Fitting a Nanobody to a SnoaL-like Domain Protein

The site addressed here, on a SnoaL-like domain protein from an unclassified Amycolatopsis, posed a problem of mixed chemistry. Its helices, strands and loops placed phenylalanines and small aliphatic residues beside carboxylates and a histidine, so a binder had to cover nonpolar surface while accommodating polar groups that are costly to remove from water. All structures and binding effects described here were computed rather than measured.

Target sequence: METVAEQFNARINAHDLTGLGRLMSDDHRFVDTGGNVVAGKRACLAAWSEFFVAFPEYRNVVDSVTTEGSRISITGHSICPGHPALEGPARWTAVISADELVAEWHVQQG

Starting nanobody (VHH) sequence: QVQLVETGGGLVQPGGSLRLSCTASGFTGKFLYMTWYRQAPGKQRELVAVILTKNDDTNYTDSVRGRFTISRDNTKNMVYLQMNSLKPEDTAVYYCNVEWSESWGQGTQVTVSS

The predicted pose of the binder on its target:
């Protein structure tokens, strides 16, 4: 069975805004590699929508998954043909709420 | 609060060229990318071009590929859109934006007609 963090990443790879929304808590936060924070489910979905339009071939490849308490960490790398600035090793950390939703999705360079 | 100011629009004949400029201010972080959008009357705002700030890689919507070029000047926090071989369907208000910003400028009108 996939963790909820792996399910979230699968929705990113599918560019599935509805599926992402179902996995987000209402107070969901996105933290990018520069430390910029997008707060709120609605704002995060708008940001993902823009990103999917801009980079339709972007996807994340999972190498390993580690769970520690309410935090699930995924290591792997990103692929986006023609856009090497978006490619390379990465770590994604999901903070999981008590009702099994993603409260925070944090992206770090690996 | 991010502020965006677009300039450079105007009236041109089909086949003509325009260069749009955008100044972005009021931010403290680095942006992953900067964008140009456009909105024609009665239509939704659509992405035109994007530039990644790390290495200046670009992407374009299919209808403008080969005709439009996005570029930037990091020293002035400016992004540009060079528009060549303009067509009547390029008529729209053009907006710039930066990653994740929900603030929008007033835009700049581009009108292409004979």
């Amino acid at each position: 069975m996939e963790t909820v963090a792996e399910q979230f990443n699968a929705r990113i790879n599918a560019h599935d805004l509805t599926g992402l929304g179902r996995l987000m808590s209402d107070d969901h936060r996105f933290v990018d590699t520069g430390g910029n924070v997008v707060a709120g489910k609605r704002a995060c979905l708008a940001a993902w929508s823009e990103f999917f339009v801009a980079f339709p071939e972007y996807r994340n490849v999972v190498d390993s998954v580690t769970t520690e308490g309410s935090r699930i960490s995924i290591t792997g790398h990103s692929i986006c043909p023609g856009h090497p600035a978006l490619e390379g090793p990465a770590r994604w950390t999901a903070v999981i709420s008590a009702d099994e939703l993603v409260a925070e999705w944090h992206v770090q360079q690996g | 609060q991010v502020q965006l100011v677009e300039t450079g629009g105007g009236l041109v004949q089909p086949g003509g060229s325009l260069r749009l400029s955008c100044t972005a201010s009021g931010f403290t972080g680095k942006f992953l990318y900067m964008t140009w959008y456009r909105q024609a009357p009665g239509k939704q705002r659509e992405l035109v071009a994007v530039i990644l700030t790390k290495n200046d890689d670009t992407n374009y919507t299919d209808s403008v590929r080969g005709r439009f070029t996005i570029s930037r000047d990091n020293t002035k926090n400016m992004v540009y859109l060079q528009m060549n071989s303009l067509k009547p369907e390029d008529t729209a208000v053009y907006y710039c934006n930066v990653e994740w910003s929900e603030s929008w400028g007033q835009g700049t009108q581009v009108t292409v007609s004979s």

Numbering is sequential along each chain and follows no antibody scheme. In the starting model, all three complementarity-determining regions (CDRs) met the target. The binder's framework also took part, with Tyr37 hydrogen-bonded to target Glu50 and Leu47 resting on target Val53 and Ala54. Each step applied replacements chosen by a script to the running best, initially this starting design, and was compared with it.

Step 1. In binder CDR2, the replacement was valine 50 to asparagine; the valine had rested against target Phe55. The variant came out far behind in the prediction and was discarded. No reliable arrangement of the complex emerged, plausibly because a polar amide was poorly suited to burial against an aromatic ring.

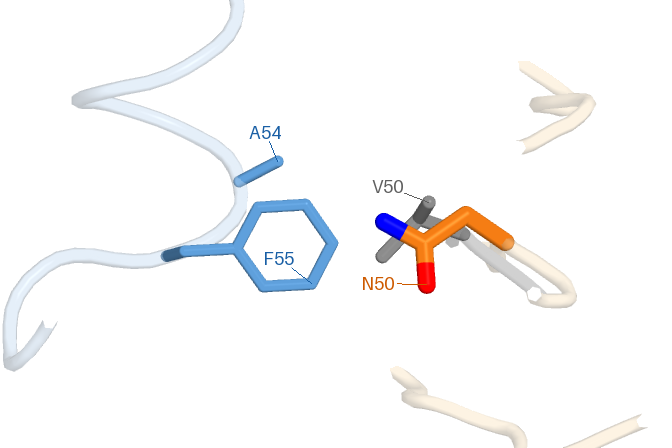
Binder valine 50 to asparagine, with the old side chain in gray, the new one in orange, and target Ala54 and Phe55 in blue. Only one of the repeated predictions is pictured each time, with dashes for its possible hydrogen bonds; a bond that most other predictions lack is treated as absent in the text.

Step 2. Glutamate 99 to leucine altered a CDR3 residue whose negative charge had sat near that of target Asp32. The prediction placed the two designs about level, and the starting design remained the running best. Leu99 made contact with target Ala47. Any relief from charge repulsion may have been offset by the cost of fitting a bulky nonpolar group there.

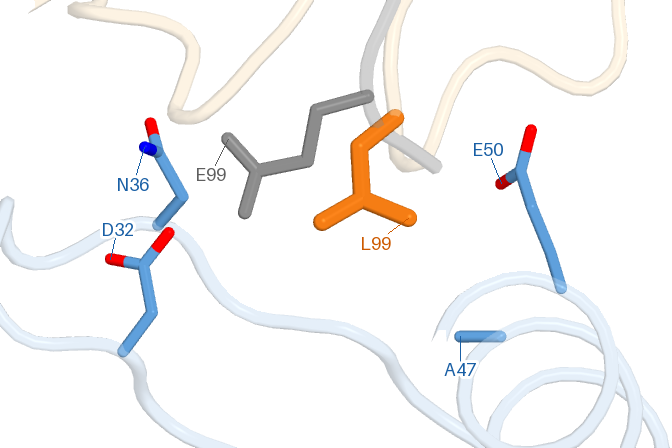
Binder glutamate 99 to leucine, with target Asp32, Asn36, Ala47 and Glu50.

Step 3. Three binder replacements came together: phenylalanine 31 to tyrosine in CDR1, aspartate 57 to serine in CDR2, and tryptophan 100 to tyrosine in CDR3. Phe31 had lacked a persistent contact, Asp57 had grazed target Gly82, His83 and Pro84, and Trp100 had lain against target Phe30, Val38 and Ala47. This combination came out ahead in the prediction and became the running best. Tyr31 still had no steady partner, Ser57 hydrogen-bonded to target His83, and Tyr100 met target Ala47 and Glu50. Elsewhere in the binder, Tyr33 gained a hydrogen bond to target Glu50 and Val50 reached target Ala54, while Leu52 left target Ala85. Better polar pairing may have helped, but no single replacement could be credited.

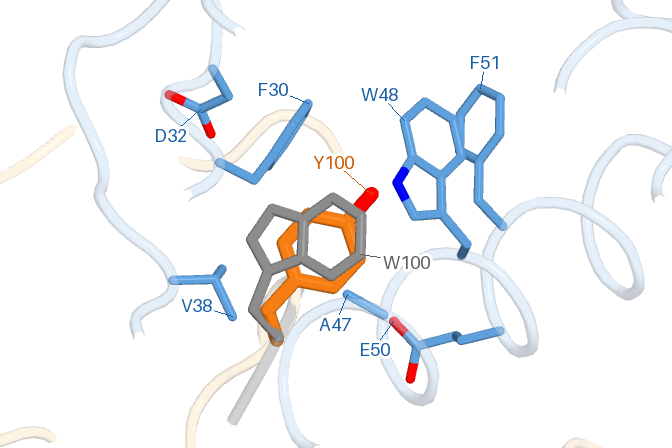
Binder tryptophan 100 to tyrosine, among target residues including Phe30, Val38, Ala47 and Glu50.

Step 4. Lysine 54 to phenylalanine changed a CDR2 side chain that had leaned on target Ala85. In the prediction it fell far behind, and lysine was retained. The nanobody could not be placed with confidence; perhaps a rigid ring could not follow the surface as the flexible lysine had.

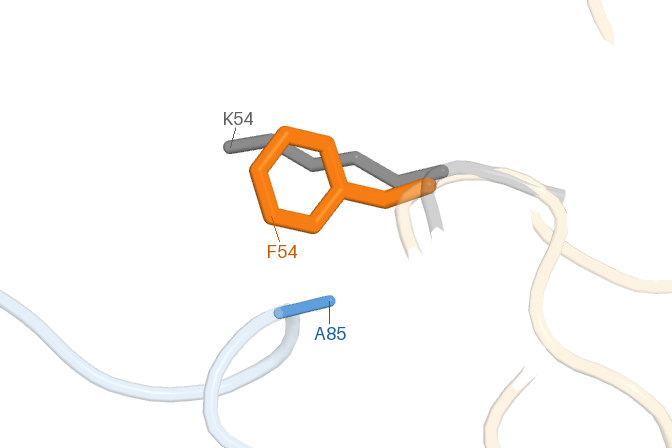
Binder lysine 54 to phenylalanine, superimposed on the earlier pose beside target Ala85.

Step 5. The replacement of asparagine 55 to aspartate concerned a CDR2 residue in marginal contact with target Pro84 and Ala85. The variant came out far ahead in the prediction and took over as the running best. Asp55 settled against target Ala85 and hydrogen-bonded to its backbone. Across the interface, binder Tyr100 exchanged its contact with target Glu50 for contacts with Asp32 and Asn36, including a hydrogen bond to Asp32. A carboxylate is a strong acceptor for a backbone amide, so it may have anchored CDR2 and adjusted the seating of the whole nanobody.

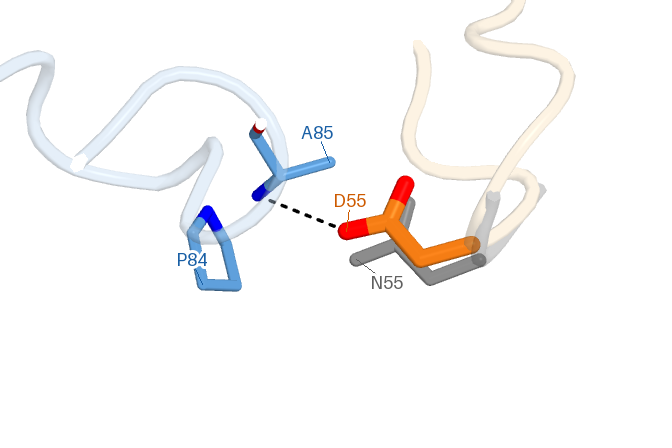
Binder asparagine 55 to aspartate, with target Pro84 and Ala85.

Step 6. Tyrosine 100 to tryptophan restored the original CDR3 residue. The tyrosine had hydrogen-bonded to target Asp32 and lain against Asp32, Asn36, Val38 and Ala47. The prediction put the reversion far behind, so tyrosine stayed. Trp100 touched target Asn36, Val37 and Val38 but made no bond to Asp32, suggesting that the hydroxyl was worth more here than a larger ring.

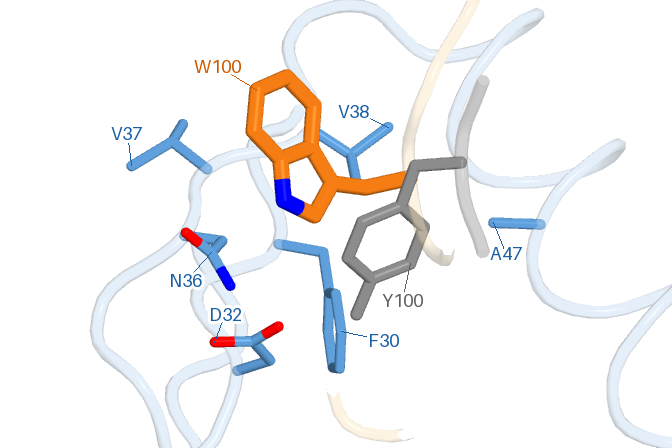
Binder tyrosine 100 to tryptophan, among target residues including Asp32, Asn36, Val37 and Val38.

Step 7. Valine 50 to leucine lengthened the CDR2 side chain that had covered target Ala54 and Phe55. This design finished far behind in the prediction and was dropped. Leu50 kept only the Phe55 contact, and the hydrogen bonds from binder Asp55 to target Ala85 and from binder Tyr100 to target Asp32 disappeared. The extra bulk probably displaced the binder enough to disturb distant pairings.

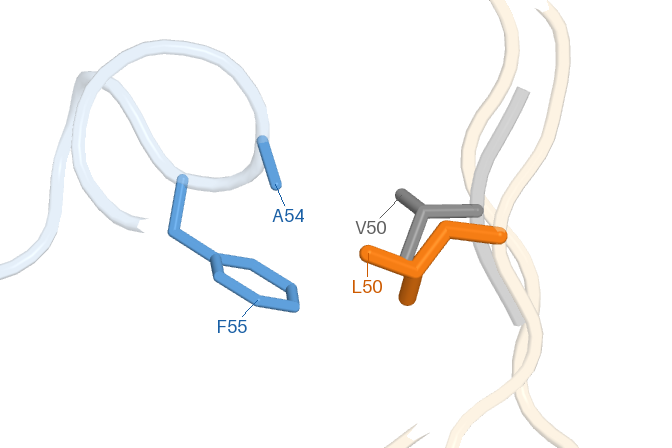
Binder valine 50 to leucine, with target Ala54 and Phe55.

Step 8. Each CDR received one replacement: tyrosine 33 to phenylalanine, leucine 52 to alanine, and glutamate 99 to aspartate. Tyr33 had hydrogen-bonded to target Glu50 and pressed against Glu50 and Phe55, Leu52 had contacted target Phe55, His83 and Leu86, and Glu99 had lain near target Asp32. Together they came out far behind in the prediction, and none was kept. No dependable pose was found. Loss of the hydroxyl and of leucine's nonpolar surface were plausible causes, but the three effects could not be separated.

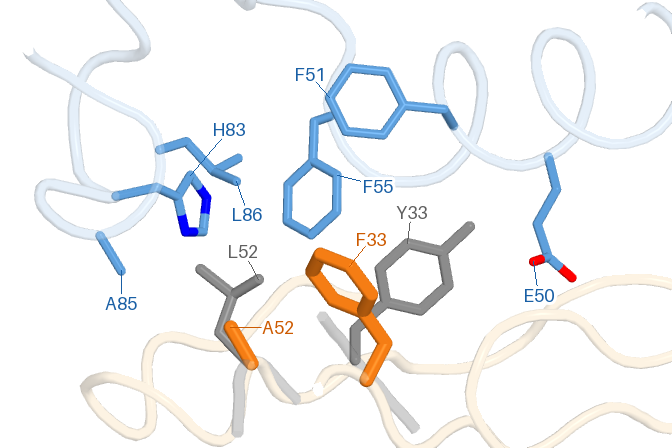
Binder tyrosine 33 to phenylalanine and leucine 52 to alanine, overlaid on the earlier pose near target Glu50, Phe55, His83 and Leu86.

Step 9. Threonine 58 to valine exchanged a hydroxyl for a methyl group at a CDR2 position that had only brushed target His83. The result was roughly a tie in the prediction, leaving the running best unchanged. Val58 brushed His83 just as lightly, consistent with a peripheral position that accepted either of these similar shapes.

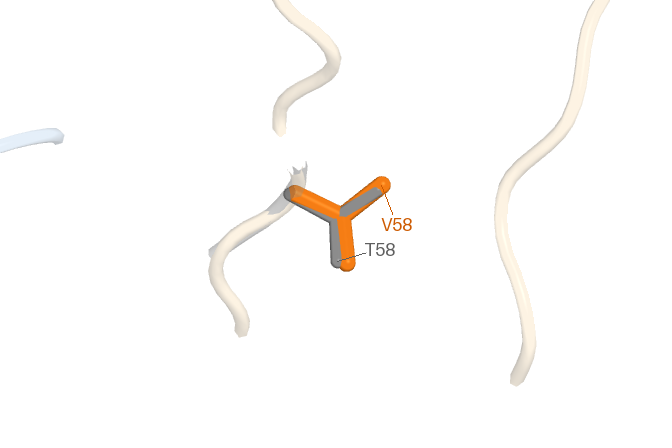
Binder threonine 58 to valine, with no target residue near enough to be drawn.

Step 10. In CDR1, glycine 29 to serine added a side chain where the binder had faintly touched target Asn36. The variant came out neither ahead nor behind in the prediction and was not adopted. Ser29 had no lasting target contact, so the faint original one had probably contributed little.

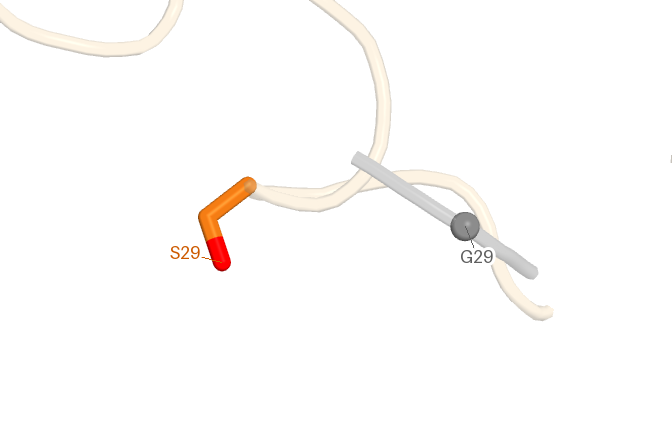
Binder glycine 29 to serine, with the old binder overlaid on the new pose and no target residue within drawing range.

Step 11. Glycine 29 to glutamate and tyrosine 33 to arginine in CDR1 accompanied aspartate 55 to leucine in CDR2. Gly29 had skimmed target Asn36, Tyr33 had engaged target Glu50 and Phe55, and Asp55 had bonded to the backbone of target Ala85. The prediction left this set far behind, and it was abandoned. Without a trustworthy pose the cause remained uncertain, although two hydrogen-bonding residues had been replaced at once.

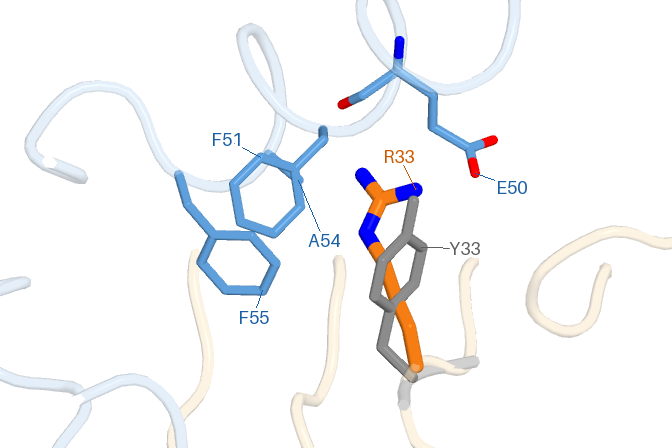
Binder tyrosine 33 to arginine, superimposed on the earlier pose with target Glu50, Phe51, Ala54 and Phe55.

Step 12. Tyrosine 33 to leucine placed an aliphatic group where the CDR1 ring had met target Glu50 and Phe55. It trailed far behind in the prediction and was set aside. Leu33 scarcely reached Phe55. Although binder Asn59 gained contact with target His83, binder Leu47 parted from target Val53, and binder Ser57 and Tyr100 lost their hydrogen bonds. Tyr33 thus appeared to support the interface well beyond its own neighbors.

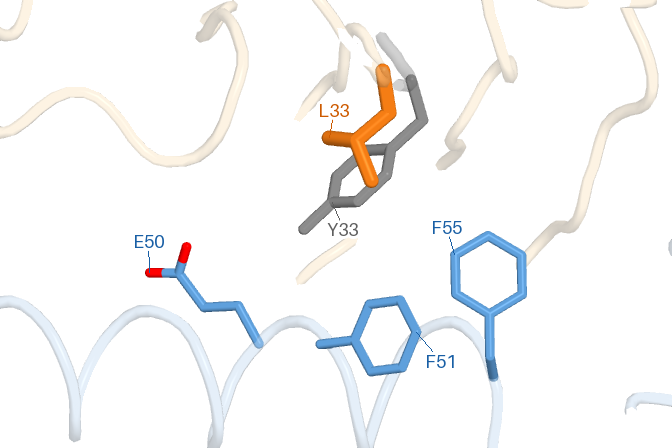
Binder tyrosine 33 to leucine, with target Glu50, Phe51 and Phe55.

Step 13. Tyrosine 33 to valine put a shorter, branched side chain in the same position facing target Glu50 and Phe55. The running best held, with the variant far behind in the prediction. The complex had no well-defined pose, presumably because valine supplied neither the reach of the ring nor a donor for Glu50.

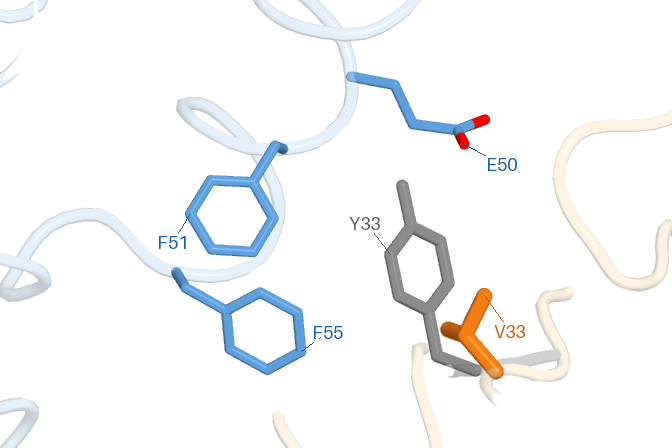
Binder tyrosine 33 to valine, overlaid on the earlier pose with target Glu50, Phe51 and Phe55.

Step 14. Asparagine 59 to serine shortened a CDR2 residue that had hydrogen-bonded to the backbone of target Ala54. The design came out far behind in the prediction, and asparagine remained. Ser59 bonded to target His83 instead. Binder Tyr33 shifted from target Glu50 to Phe51, and both it and binder Tyr37 lost their hydrogen bonds to Glu50. Asparagine's length may therefore have helped keep the binder in register with the target helix.

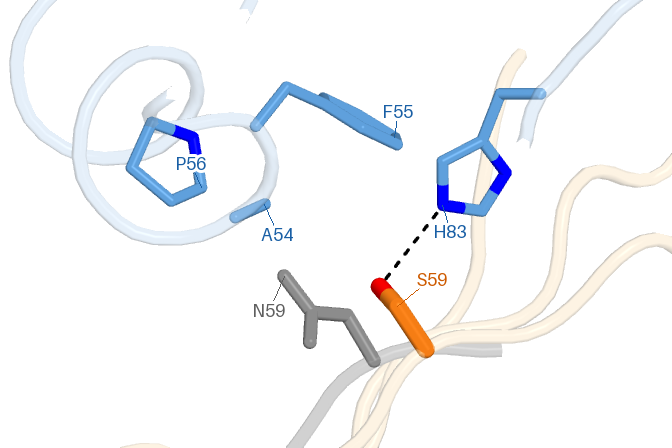
Binder asparagine 59 to serine, with target Ala54, Phe55, Pro56 and His83.

Step 15. Threonine 35 to serine removed a methyl group from a CDR1 residue in slight contact with target Glu50. The prediction placed it far behind, and it was not carried forward. Ser35 made no consistent target contact, and binder Asp55 lost its bond to the backbone of target Ala85. The local contacts did not explain so large an effect.

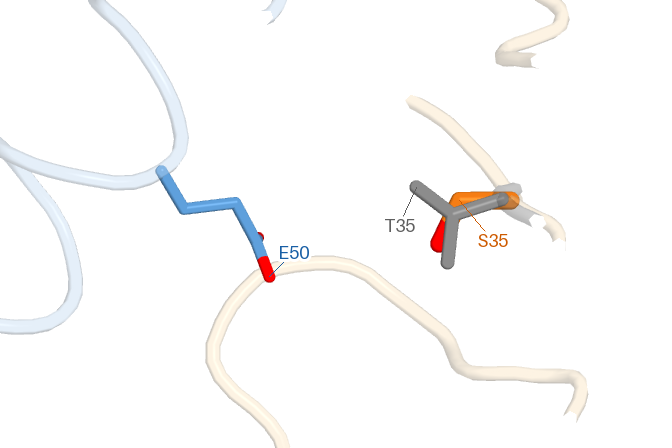
Binder threonine 35 to serine, with target Glu50.

Step 16. Tyrosine 33 to glycine deleted the CDR1 side chain that had bridged target Glu50 and Phe55. This variant landed far behind in the prediction and was rejected. No credible pose resulted; removing the ring and hydroxyl probably left a gap, and glycine may also have loosened the backbone.

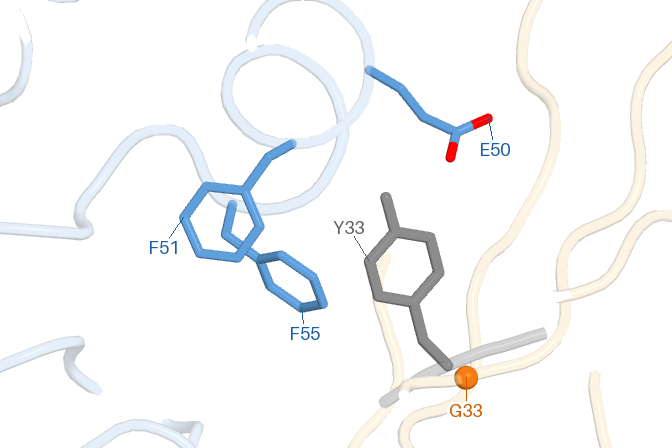
Binder tyrosine 33 to glycine, superimposed on the earlier pose with target Glu50, Phe51 and Phe55.

Step 17. Glycine 29 to leucine in CDR1 was combined with tyrosine 100 to tryptophan and glutamate 102 to leucine in CDR3. Gly29 had grazed target Asn36, Tyr100 had bonded to target Asp32 amid its other contacts, and Glu102 had formed a salt bridge with target Arg42. The trio came out far behind in the prediction and was discarded. Leu29, Trp100 and Leu102 rested on target Asn36, Val38 and Ala43, respectively, and binder Tyr33 gained target Phe51. The new packing apparently failed to repay the lost polar pairs, though tryptophan alone had sufficed for a large setback in step 6.

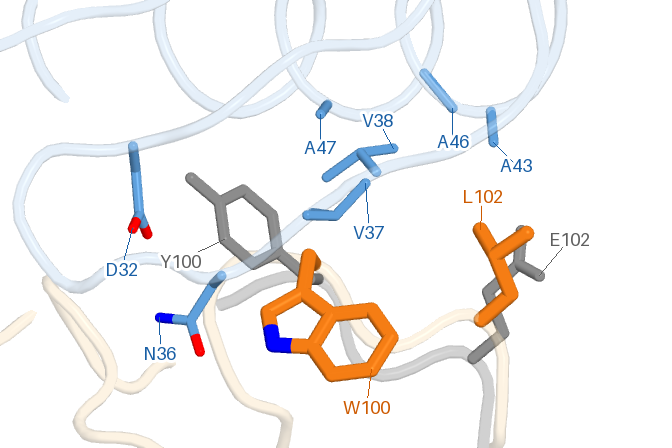
Binder tyrosine 100 to tryptophan and glutamate 102 to leucine, among target residues including Asp32, Val38 and Ala43.

Step 18. Glutamate 99 to alanine trimmed away the CDR3 carboxylate that lay near target Asp32. The variant came out ahead in the prediction and became the running best. Ala99 only grazed target Glu50, so the gain probably arose from relieving charge repulsion. Leucine had also removed the charge in step 2 without benefit, which suggested that small size mattered, although the surrounding design had since changed.

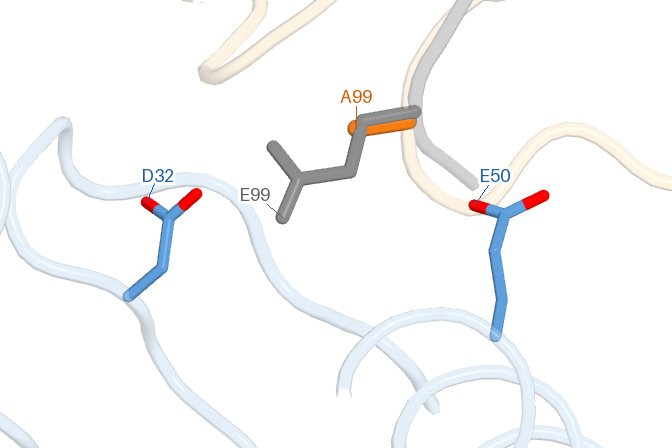
Binder glutamate 99 to alanine, with target Asp32 and Glu50.

The design from step 18 was the best overall, coming out far ahead of the start in the prediction, with a confidently modelled interface. It carried phenylalanine 31 to tyrosine, asparagine 55 to aspartate, aspartate 57 to serine, glutamate 99 to alanine, and tryptophan 100 to tyrosine.

Final nanobody sequence: QVQLVETGGGLVQPGGSLRLSCTASGFTGKYLYMTWYRQAPGKQRELVAVILTKDDSTNYTDSVRGRFTISRDNTKNMVYLQMNSLKPEDTAVYYCNVAYSESWGQGTQVTVSS

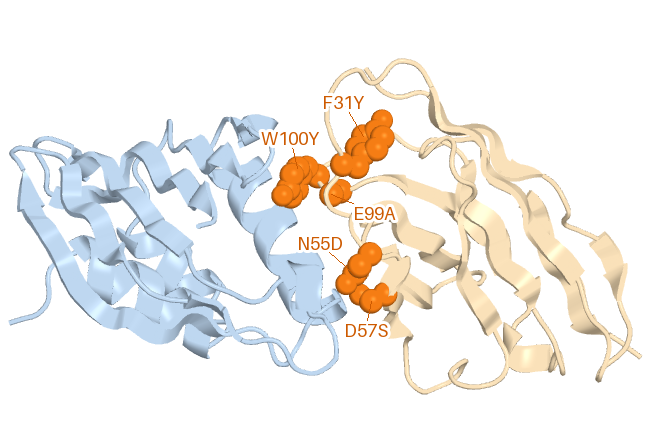
The final complex, with the target in pale blue, the binder in pale orange, and side chains that differ from the start as orange spheres.

The predictions favored a closely fitted nonpolar center surrounded by specific polar pairs. Binder Leu32, Leu47, Val50 and Leu52 covered target Val53, Ala54, Phe55 and Leu86, with valine preferred at position 50. Tyrosines suited the target's carboxylates, offering a ring for packing and a hydroxyl for bonding: binder Tyr33 and Tyr37 for Glu50, and Tyr100 for Asp32. In CDR2, the favored residues were aspartate at 55 and asparagine at 59 for the backbone of target Ala85 and Ala54, along with a flexible lysine at 54. Binder Ser57 paired with target His83, Glu102 with target Arg42, and the Lys30 backbone with target Asn36, though none was tested alone. Binder position 99 did best small and uncharged, while 29 and 58 tolerated modest replacements. The predictions disfavored a like charge beside target Asp32 and, in the binder, aliphatic residues or glycine at 33, a larger or polar residue at 50, phenylalanine at 54, serine at 35 or 59, and tryptophan at 100.